The target is a Knr4/Smi1-like domain-containing protein from Bacillus.

Target sequence: MVEWDFAESPVSEDQIHKIESKLGIKFPTDYIECVKKNGGGTPTPEVFDAGKRKEAVFGYLYSFHEDSNSYIMNAYNRYRDGRMAKGLIPFADDAFGNEICFDFRKNQHNPTICFWDHEIAFENSGKAVFYICDSFTELINSLREYEEEE

Starting minibinder sequence: MSEEHIIKFLKVRVPVETPDGVYEVEITAVKYKDEDRYYFLAKSLGLSQETLDEVVDANADELIEELD

Structure prediction before any mutation:
Amino acid sequence: MVEWDFAESPVSEDQIHKIESKLGIKFPTDYIECVKKNGGGTPTPEVFDAGKRKEAVFGYLYSFHEDSNSYIMNAYNRYRDGRMAKGLIPFADDAFGNEICFDFRKNQHNPTICFWDHEIAFENSGKAVFYICDSFTELINSLREYEEEE
Amino acid sequence: MSEEHIIKFLKVRVPVETPDGVYEVEITAVKYKDEDRYYFLAKSLGLSQETLDEVVDANADELIEELD
């Protein structure tokens, strides 16, 4: 079971749909049901595998409040200089400057989840994207506590 | 199997006094294998990013010592 801490005030689905219109996409329903209540929040447990690339730490769900430090449109707009493919929509960060994204490039009606590595993107944007899993729910169910290796 | 994995992990909550009150800040500190640097994330409700950055700076040495 995942607990969300530091969540901002709930938002309506109408506010989420306005962002969908701006981005030209539809967010998955499971994500909407979570983020409308927990936007800006951080999960516990928080560790996941970002594909084969990296053991990563889930940071924040991006917020739908325009005045938030973690407003989703600010995250999206940050990378419109070619570092991130247009079909990637960041919906959360890791703790350290990377992005967790919906990947609409293969199927605009059923996006997968991917990890975007900002350091690799700086040098070679075409290699910065790593598949994680098929859905927001799958990602959230994969979150675990850090366990020290023996 | 991940190429980069976490070898040190600490999560703490610290009280931060401001003119507006006392806020709880959660700091996560992480070190990856084969990297010299430590990564920090500070989380709070109601504090600016500038203030969160200052809290990390004020606590970083202590957190690194605790991880080591």

The structures and binding effects described here, however plausible, are computed predictions and have not been measured.

The first variant carries Glu4Gln and Tyr39Met. In the starting design, which serves as the initial baseline, loop residue Glu4 forms a salt bridge with target Arg53, lies against Lys54 and makes backbone hydrogen bonds with Arg53 and Glu55. Tyr39, on the third strand, rests on target Phe96. According to the structural model, the pair greatly decreases binding, and it is discarded. Gln4 still hydrogen bonds to Arg53 and Met39 still meets Phe96, but the salt bridge and backbone pairing at position 4 disappear, and binder Tyr32 loses its contacts with Lys54 and Glu55. A loosened N-terminal loop is a likely cause.

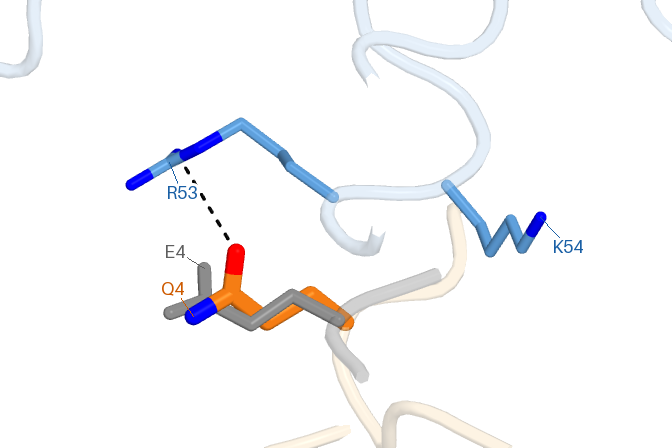
Glu4Gln beside target Arg53 and Lys54, with the old side chain in gray, the new one in orange and target residues in blue. Here and below, any dashes link polar atoms that lie close in one sampled model; a bond that most other predictions lack is treated as absent in the text.

Glu4Gly removes the same acidic side chain, while Tyr32Arg replaces a second-strand ring that lies on target Lys54 and hydrogen bonds to the Glu55 backbone. In terms of predicted binding, this variant is a step backward from the baseline. Gly4 only grazes Lys54. Arg32 bonds to the target backbone at Lys54 and Glu55 and contacts Phe96 and Arg53, but it brings a positive charge close to the latter. Trading attraction to Arg53 for repulsion probably outweighs the added contacts.

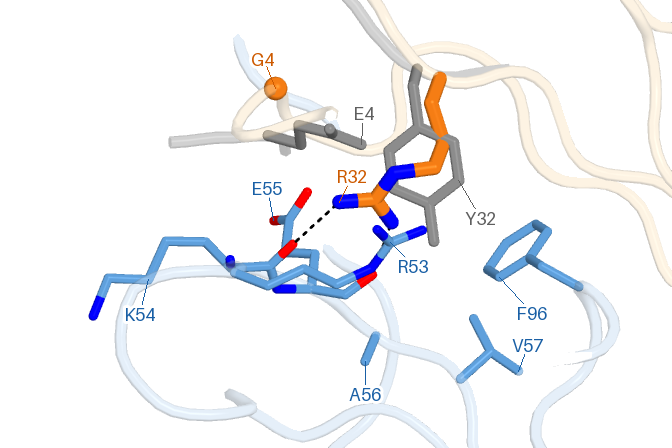
Tyr32Arg and Glu4Gly with target Arg53, Lys54, Glu55 and Phe96.

Ser2Asp alters a loop residue that brushes target Arg53, and Val30Ala shortens a second-strand side chain seated on target Phe96. Here the two are examined together, and modelled binding is sharply diminished. The binder cannot be placed reliably on the target, so its new contacts are unknown. Poorer hydrophobic cover for Phe96 is one possible explanation.

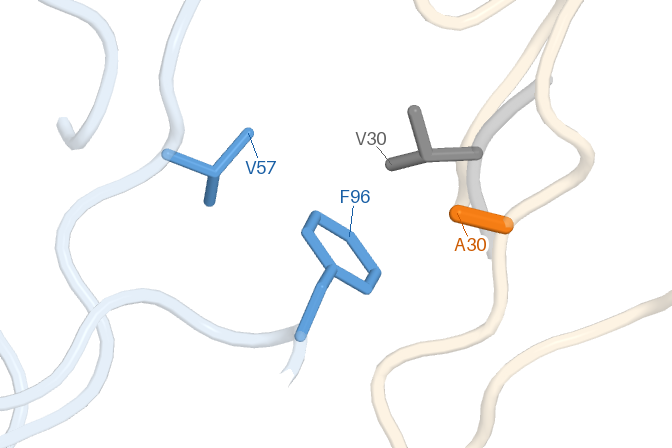
Val30Ala with target Val57 and Phe96.

His5Arg and Asp36Pro both fall in binder loops. His5 makes marginal contact with target Glu55 and Glu149, whereas Asp36 has no persistent partner. After these mutations, the binder is predicted to hold the target more tightly, and the variant becomes the baseline. Arg5 forms a salt bridge with Glu149, and binder Ser2 gains a hydrogen bond to the target Lys54 backbone. A long, positive side chain plausibly suits this acidic patch, although Pro36, which stays clear of the target, could also help by stiffening its loop.

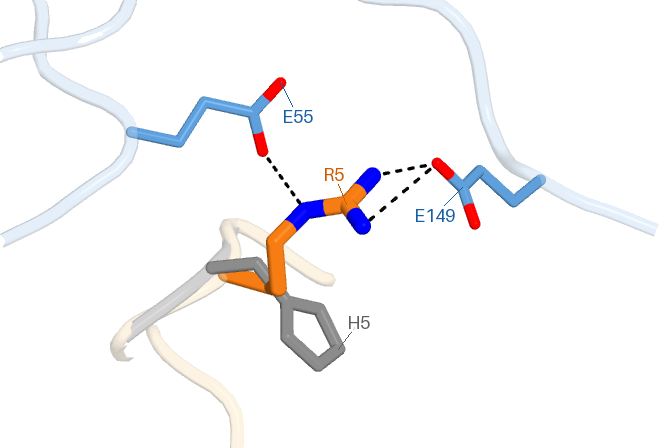
His5Arg with target Glu55 and Glu149.

Met1Ile and Leu52Ser change two peripheral residues: Met1 skims target Lys52, and Leu52, in the binder's helix, just reaches target Tyr60 and Asn69. Introducing them is expected to lower binding, so the baseline stands. Neither new residue engages the target steadily. Binder Ser2 also loses its hydrogen bonds to target Asp49 and Lys54, and binder Leu41 parts from Tyr60, suggesting that the replaced residues may help position others.

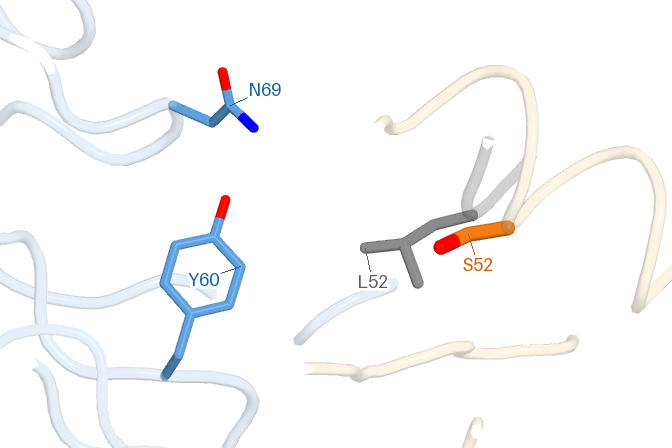
Leu52Ser with target Tyr60 and Asn69.

The next variant combines Leu52Phe, at the same helical site, with Glu3Asp. The backbone of Glu3 hydrogen bonds to that of target Lys52 and Arg53. In silico, the variant's affinity declines steeply relative to the baseline. Asp3 retains only a glancing contact with target Lys54, and Phe52 finds no stable partner. Binder Ser2, Tyr32 and Leu41 lose contacts with target Asp49, Lys54 and Tyr60, respectively. Aspartate may favor a loop shape that pairs less well, though the bulkier residue at position 52 could share responsibility.

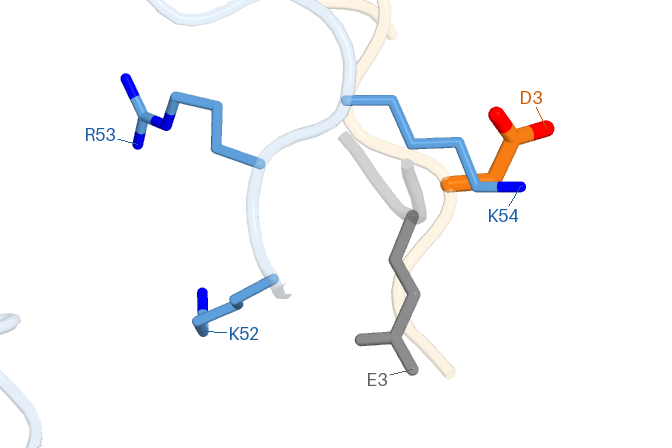
Glu3Asp with target Lys52, Arg53 and Lys54.

Glu4Gly is now paired with Val30Pro, so that one mutation affects the link to target Arg53 through Glu55 and the other the packing against target Phe96. According to the structural model, the combination decreases binding. Pro30 contacts both Val57 and Phe96 of the target, but Gly4 scarcely reaches Lys54 and Glu55, and binder Ser2 and Glu3 lose hydrogen bonds. Glycine may leave the loop too flexible, and proline, lacking an amide hydrogen, generally fits a strand poorly.

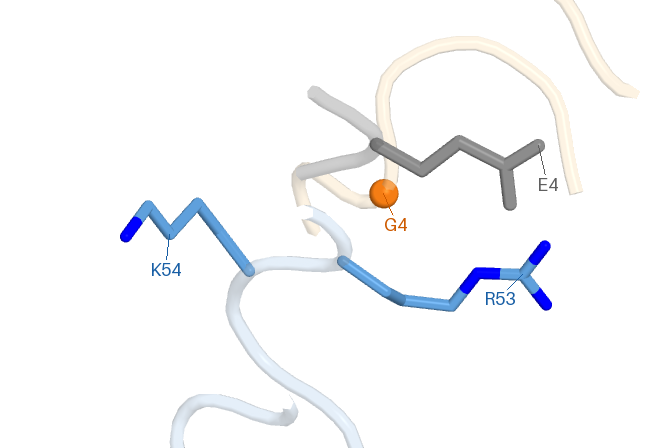
Glu4Gly with target Arg53 and Lys54.

Arg37Lys changes a loop residue that forms a salt bridge with target Glu119, and Lys43Tyr changes a third-strand residue lying across target Phe6 and Thr42. In terms of computed binding, the pair is a large step backward. Tyr43 keeps both contacts, adds target Gly59 and Tyr60, and hydrogen bonds to the Gly59 backbone. However, the shorter Lys37 loses the salt bridge, binder Leu41 leaves Tyr60, and binder Glu3 and Glu4 lose backbone bonds to target Arg53. The ring's local gains apparently do not offset these losses.

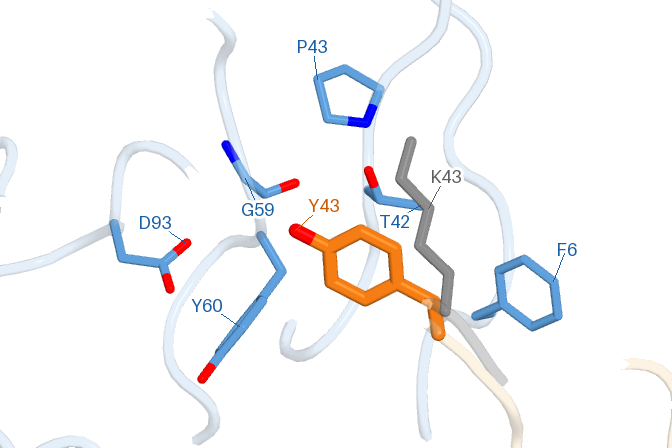
Lys43Tyr with target Phe6, Thr42, Gly59 and Tyr60.

Here Lys8Phe and Tyr39Phe are examined. Lys8, on the first strand, lightly touches target Tyr146, and Tyr39 sits against target Phe96. Predicted binding is essentially unaffected, and the baseline is retained. Phe8 remains at the fringe of Tyr146, while Phe39 preserves the contact with Phe96, which suggests that the hydroxyl at position 39 is dispensable.

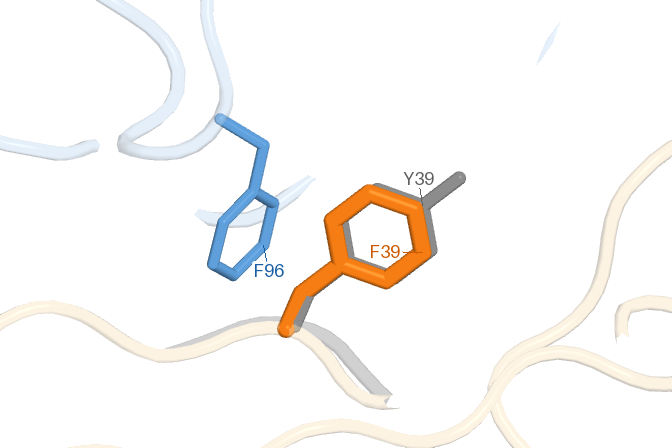
Tyr39Phe with target Phe96.

Lys43Leu and Ser44Met alter neighboring binder residues, the first resting on target Phe6 and Thr42 and the second only grazing Phe6. After these mutations, the modelled binder holds the target far more loosely than the baseline does. No trustworthy bound arrangement emerges, so contacts cannot explain the result. Together with the Lys43Tyr variant, it hints that lysine matters here, but neither variant isolates that position.

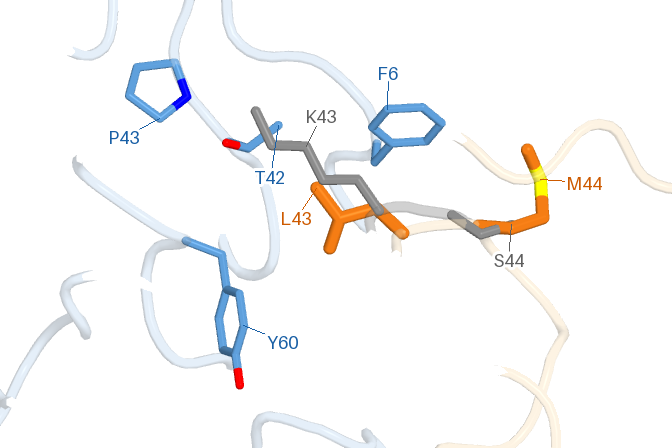
Lys43Leu and Ser44Met with target Phe6, Thr42, Pro43 and Tyr60.

Arg5His reverts the residue that pairs with target Glu149, and Arg13Val shortens a first-strand side chain lying on target Phe6. Introducing both is predicted to lower binding. His5 has no salt bridge and only brushes target Glu55, Val13 makes no lasting contact, and binder Glu3 loses its backbone bond to target Arg53. The result is consistent with a useful role for Arg5, although uncovering Phe6 may contribute as well.

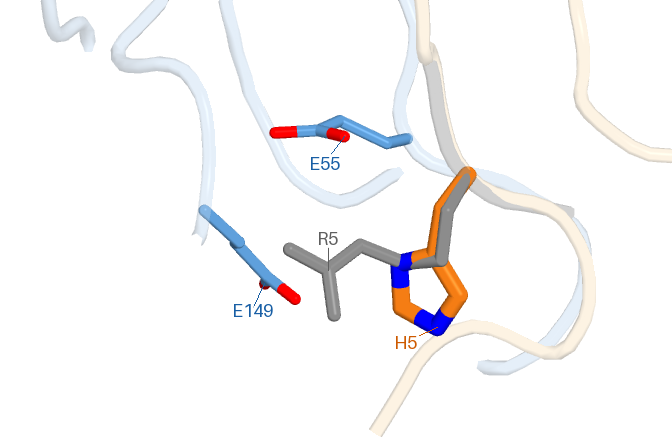
Arg5His with target Glu55 and Glu149.

Glu4Gly and Tyr32Arg recur, this time on the baseline containing Arg5 and Pro36. Glu4 still engages target Arg53 through Glu55, and Tyr32 touches target Phe96 as well as Lys54 and the Glu55 backbone. In silico, affinity falls far below that of the baseline. Once again Gly4 hardly meets Lys54, and Arg32 sits near the like charge of Arg53 despite making backbone hydrogen bonds. Binder Leu41 gains target Gly59, but binder Ser2 loses its hold on target Asp49 and Lys54, which may explain the heavier penalty in this background.

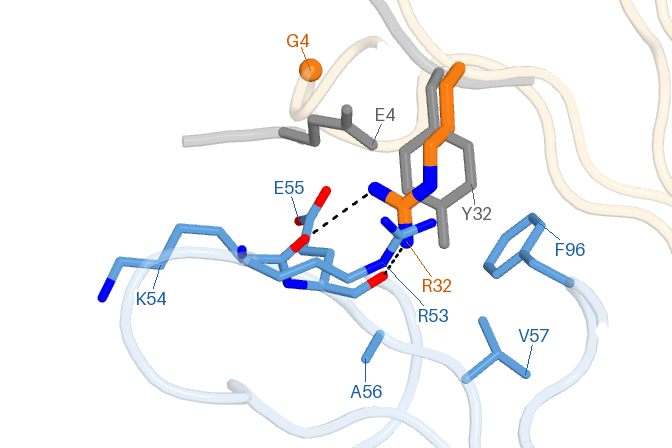
Tyr32Arg and Glu4Gly with target Arg53 through Val57 and Phe96.

Met1Gly and Asp68Asn modify the two ends of the binder. Met1 lies just within reach of target Lys52, and Asp68 has no regular contact with the target. According to the structural model, the pair increases binding, and both mutations enter the baseline. Gly1 is as marginal as its predecessor, Asn68 remains off the interface, and binder Glu3 even loses a backbone bond to target Arg53. The contacts do not account for this gain.

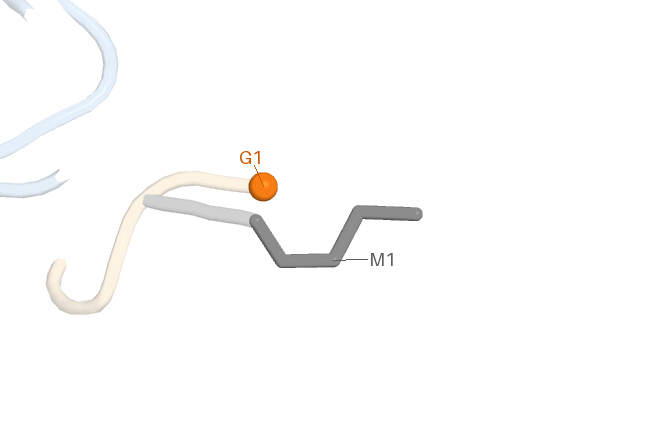
Met1Gly, with no target residue near enough to be drawn.

Tyr32Arg next appears with Leu41Met, leaving binder Glu4 in place. Tyr32 contacts target Lys54, Glu55 and Phe96, and Leu41, on the third strand, nestles against target Tyr60 and Ala95. In terms of predicted binding, the variant is a major step backward. Met41 keeps its partners and adds target Gly59, and binder Lys43 gains a bond to the target Gly40 backbone. Arg32 keeps Phe96 but loses Lys54 and Glu55 and approaches target Arg53, while binder Ser2 loses hydrogen bonds. Charge repulsion is a plausible factor common to every Arg32 variant, though none tests it alone.

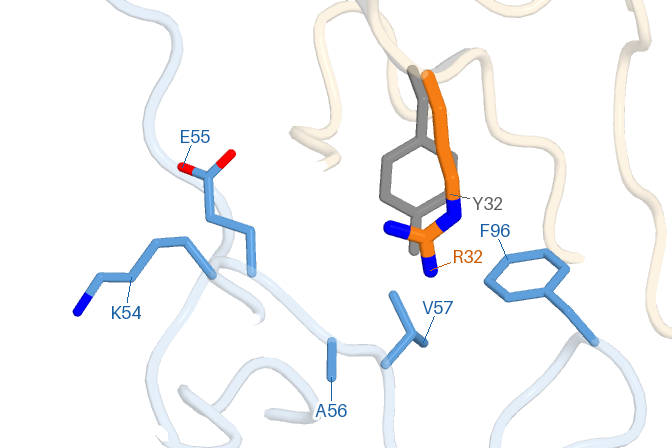
Tyr32Arg with target Lys54, Glu55, Val57 and Phe96.

Here Ile7Ser and Glu26Gln are examined. Ile7, on the first strand, hydrogen bonds to target Tyr146 through its backbone, and Glu26, on the second, rests on target Phe6 close to the negative Asp5. Computed binding is enhanced, and the variant becomes the baseline. Ser7 keeps the backbone bond, and Gln26 keeps the Phe6 contact without the charge. Binder Lys8 gains a salt bridge with target Glu148, and binder Phe9 and Leu41 reach target Val57 and Gly59, respectively, while binder Ala42 and Lys43 lose contacts with target Tyr60 and Thr42. Relief of repulsion from Asp5 is a reasonable inference, but an adjustment of the first strand may also contribute.

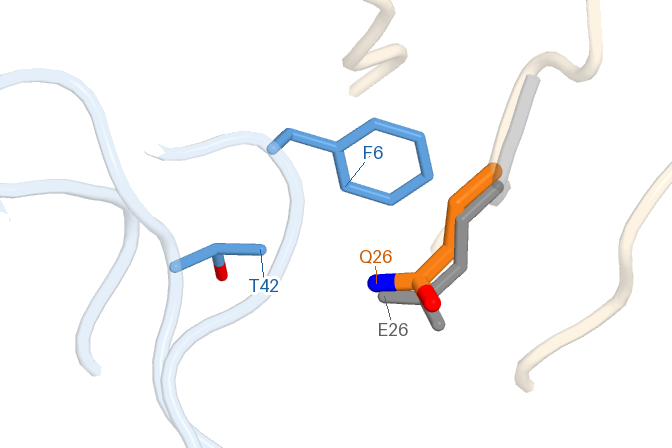
Glu26Gln with target Phe6 and Thr42.

Ser2Tyr and Phe40Lys replace residues that are only lightly engaged in this baseline, Ser2 with target Lys52 and third-strand Phe40 with target Ala95 and Phe96. After these mutations, the binder is expected to hold the target much more loosely. Tyr2 makes extensive contacts, lying against target Lys52, Arg53, Asp117 and Ile120 and hydrogen bonding to Asp117 and the backbone of Arg53 and Lys54, while Lys40 stays peripheral. Yet binder Glu4 loses its contacts with target Lys54 and Glu55, and binder Ser7 its bond to target Tyr146. The large ring may pull the N-terminal segment out of position, and losing Phe40 could weaken the binder's own fold.

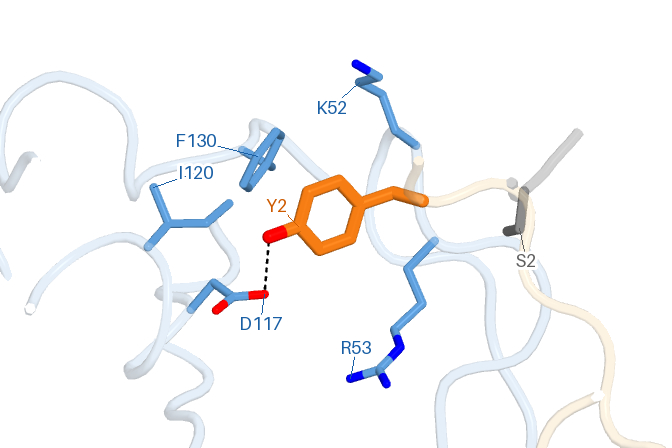
Ser2Tyr, with the old binder laid onto the new pose, near target Lys52, Arg53, Asp117 and Ile120.

Arg13Ala truncates a side chain that forms a salt bridge with target Asp5 and lies on Phe6, and Leu47Phe changes a loop residue whose backbone bonds to target Asn69. Introducing the pair is predicted to lower binding substantially, and neither mutation is kept. Phe47 preserves the backbone bond and binder Tyr32 gains contact with target Phe96, but Ala13 reaches neither Asp5 nor Phe6. Loss of the arginine is the likelier cause, in keeping with the Arg13Val variant.

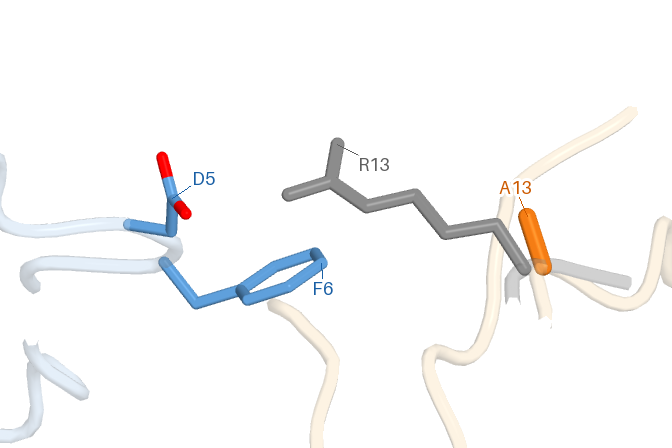
Arg13Ala with target Asp5 and Phe6.

The best design overall carries Met1Gly, His5Arg, Ile7Ser, Glu26Gln, Asp36Pro and Asp68Asn. Its predicted binding is far better than that of the starting design, and its interface is modelled with confidence.

Final sequence: GSEERISKFLKVRVPVETPDGVYEVQITAVKYKDEPRYYFLAKSLGLSQETLDEVVDANADELIEELN

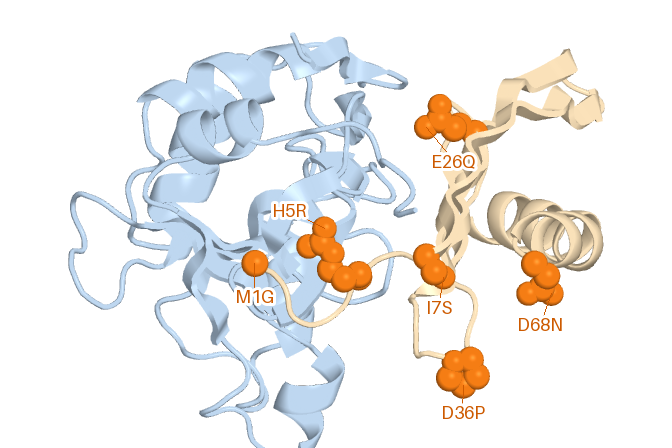
The whole final complex, with the target in pale blue, the binder in pale orange and side chains that differ from the start as orange spheres.

For this target, the predictions favor a binder whose N-terminal loop pairs with the target backbone around Glu55, with glutamates at binder positions 3 and 4 and Tyr32 alongside. They also favor positive side chains facing the target's acidic residues. In the final model, binder Arg5 pairs with Asp49, Glu55 and Glu149 despite the nearby target Arg144, while binder Lys8, Lys11, Arg13 and Arg37 pair with Glu148, Glu46, Asp5 and Glu119, respectively. Binder position 26, near Asp5, appears better served by a neutral amide than by an acid.

The favored packing centers on the target's aromatic rings. Hydrophobic Ile6 and Phe9 of the binder cover Tyr146, Val30 and an aromatic residue at position 39 cover Phe96, and Leu41 meets Tyr60. Target Phe6 is surrounded by the long side chains of binder Arg13, Gln26, Lys43 and Leu45. Because the mutations come in pairs, preferences at single positions remain inferences. With that reservation, the predictions argue against glycine or glutamine at binder position 4, arginine at 32, short side chains at 13, alanine or proline at 30, replacement of Leu52, and bulky residues at 2 or 43 that add local contacts while the N-terminal segment loses its established backbone bonds.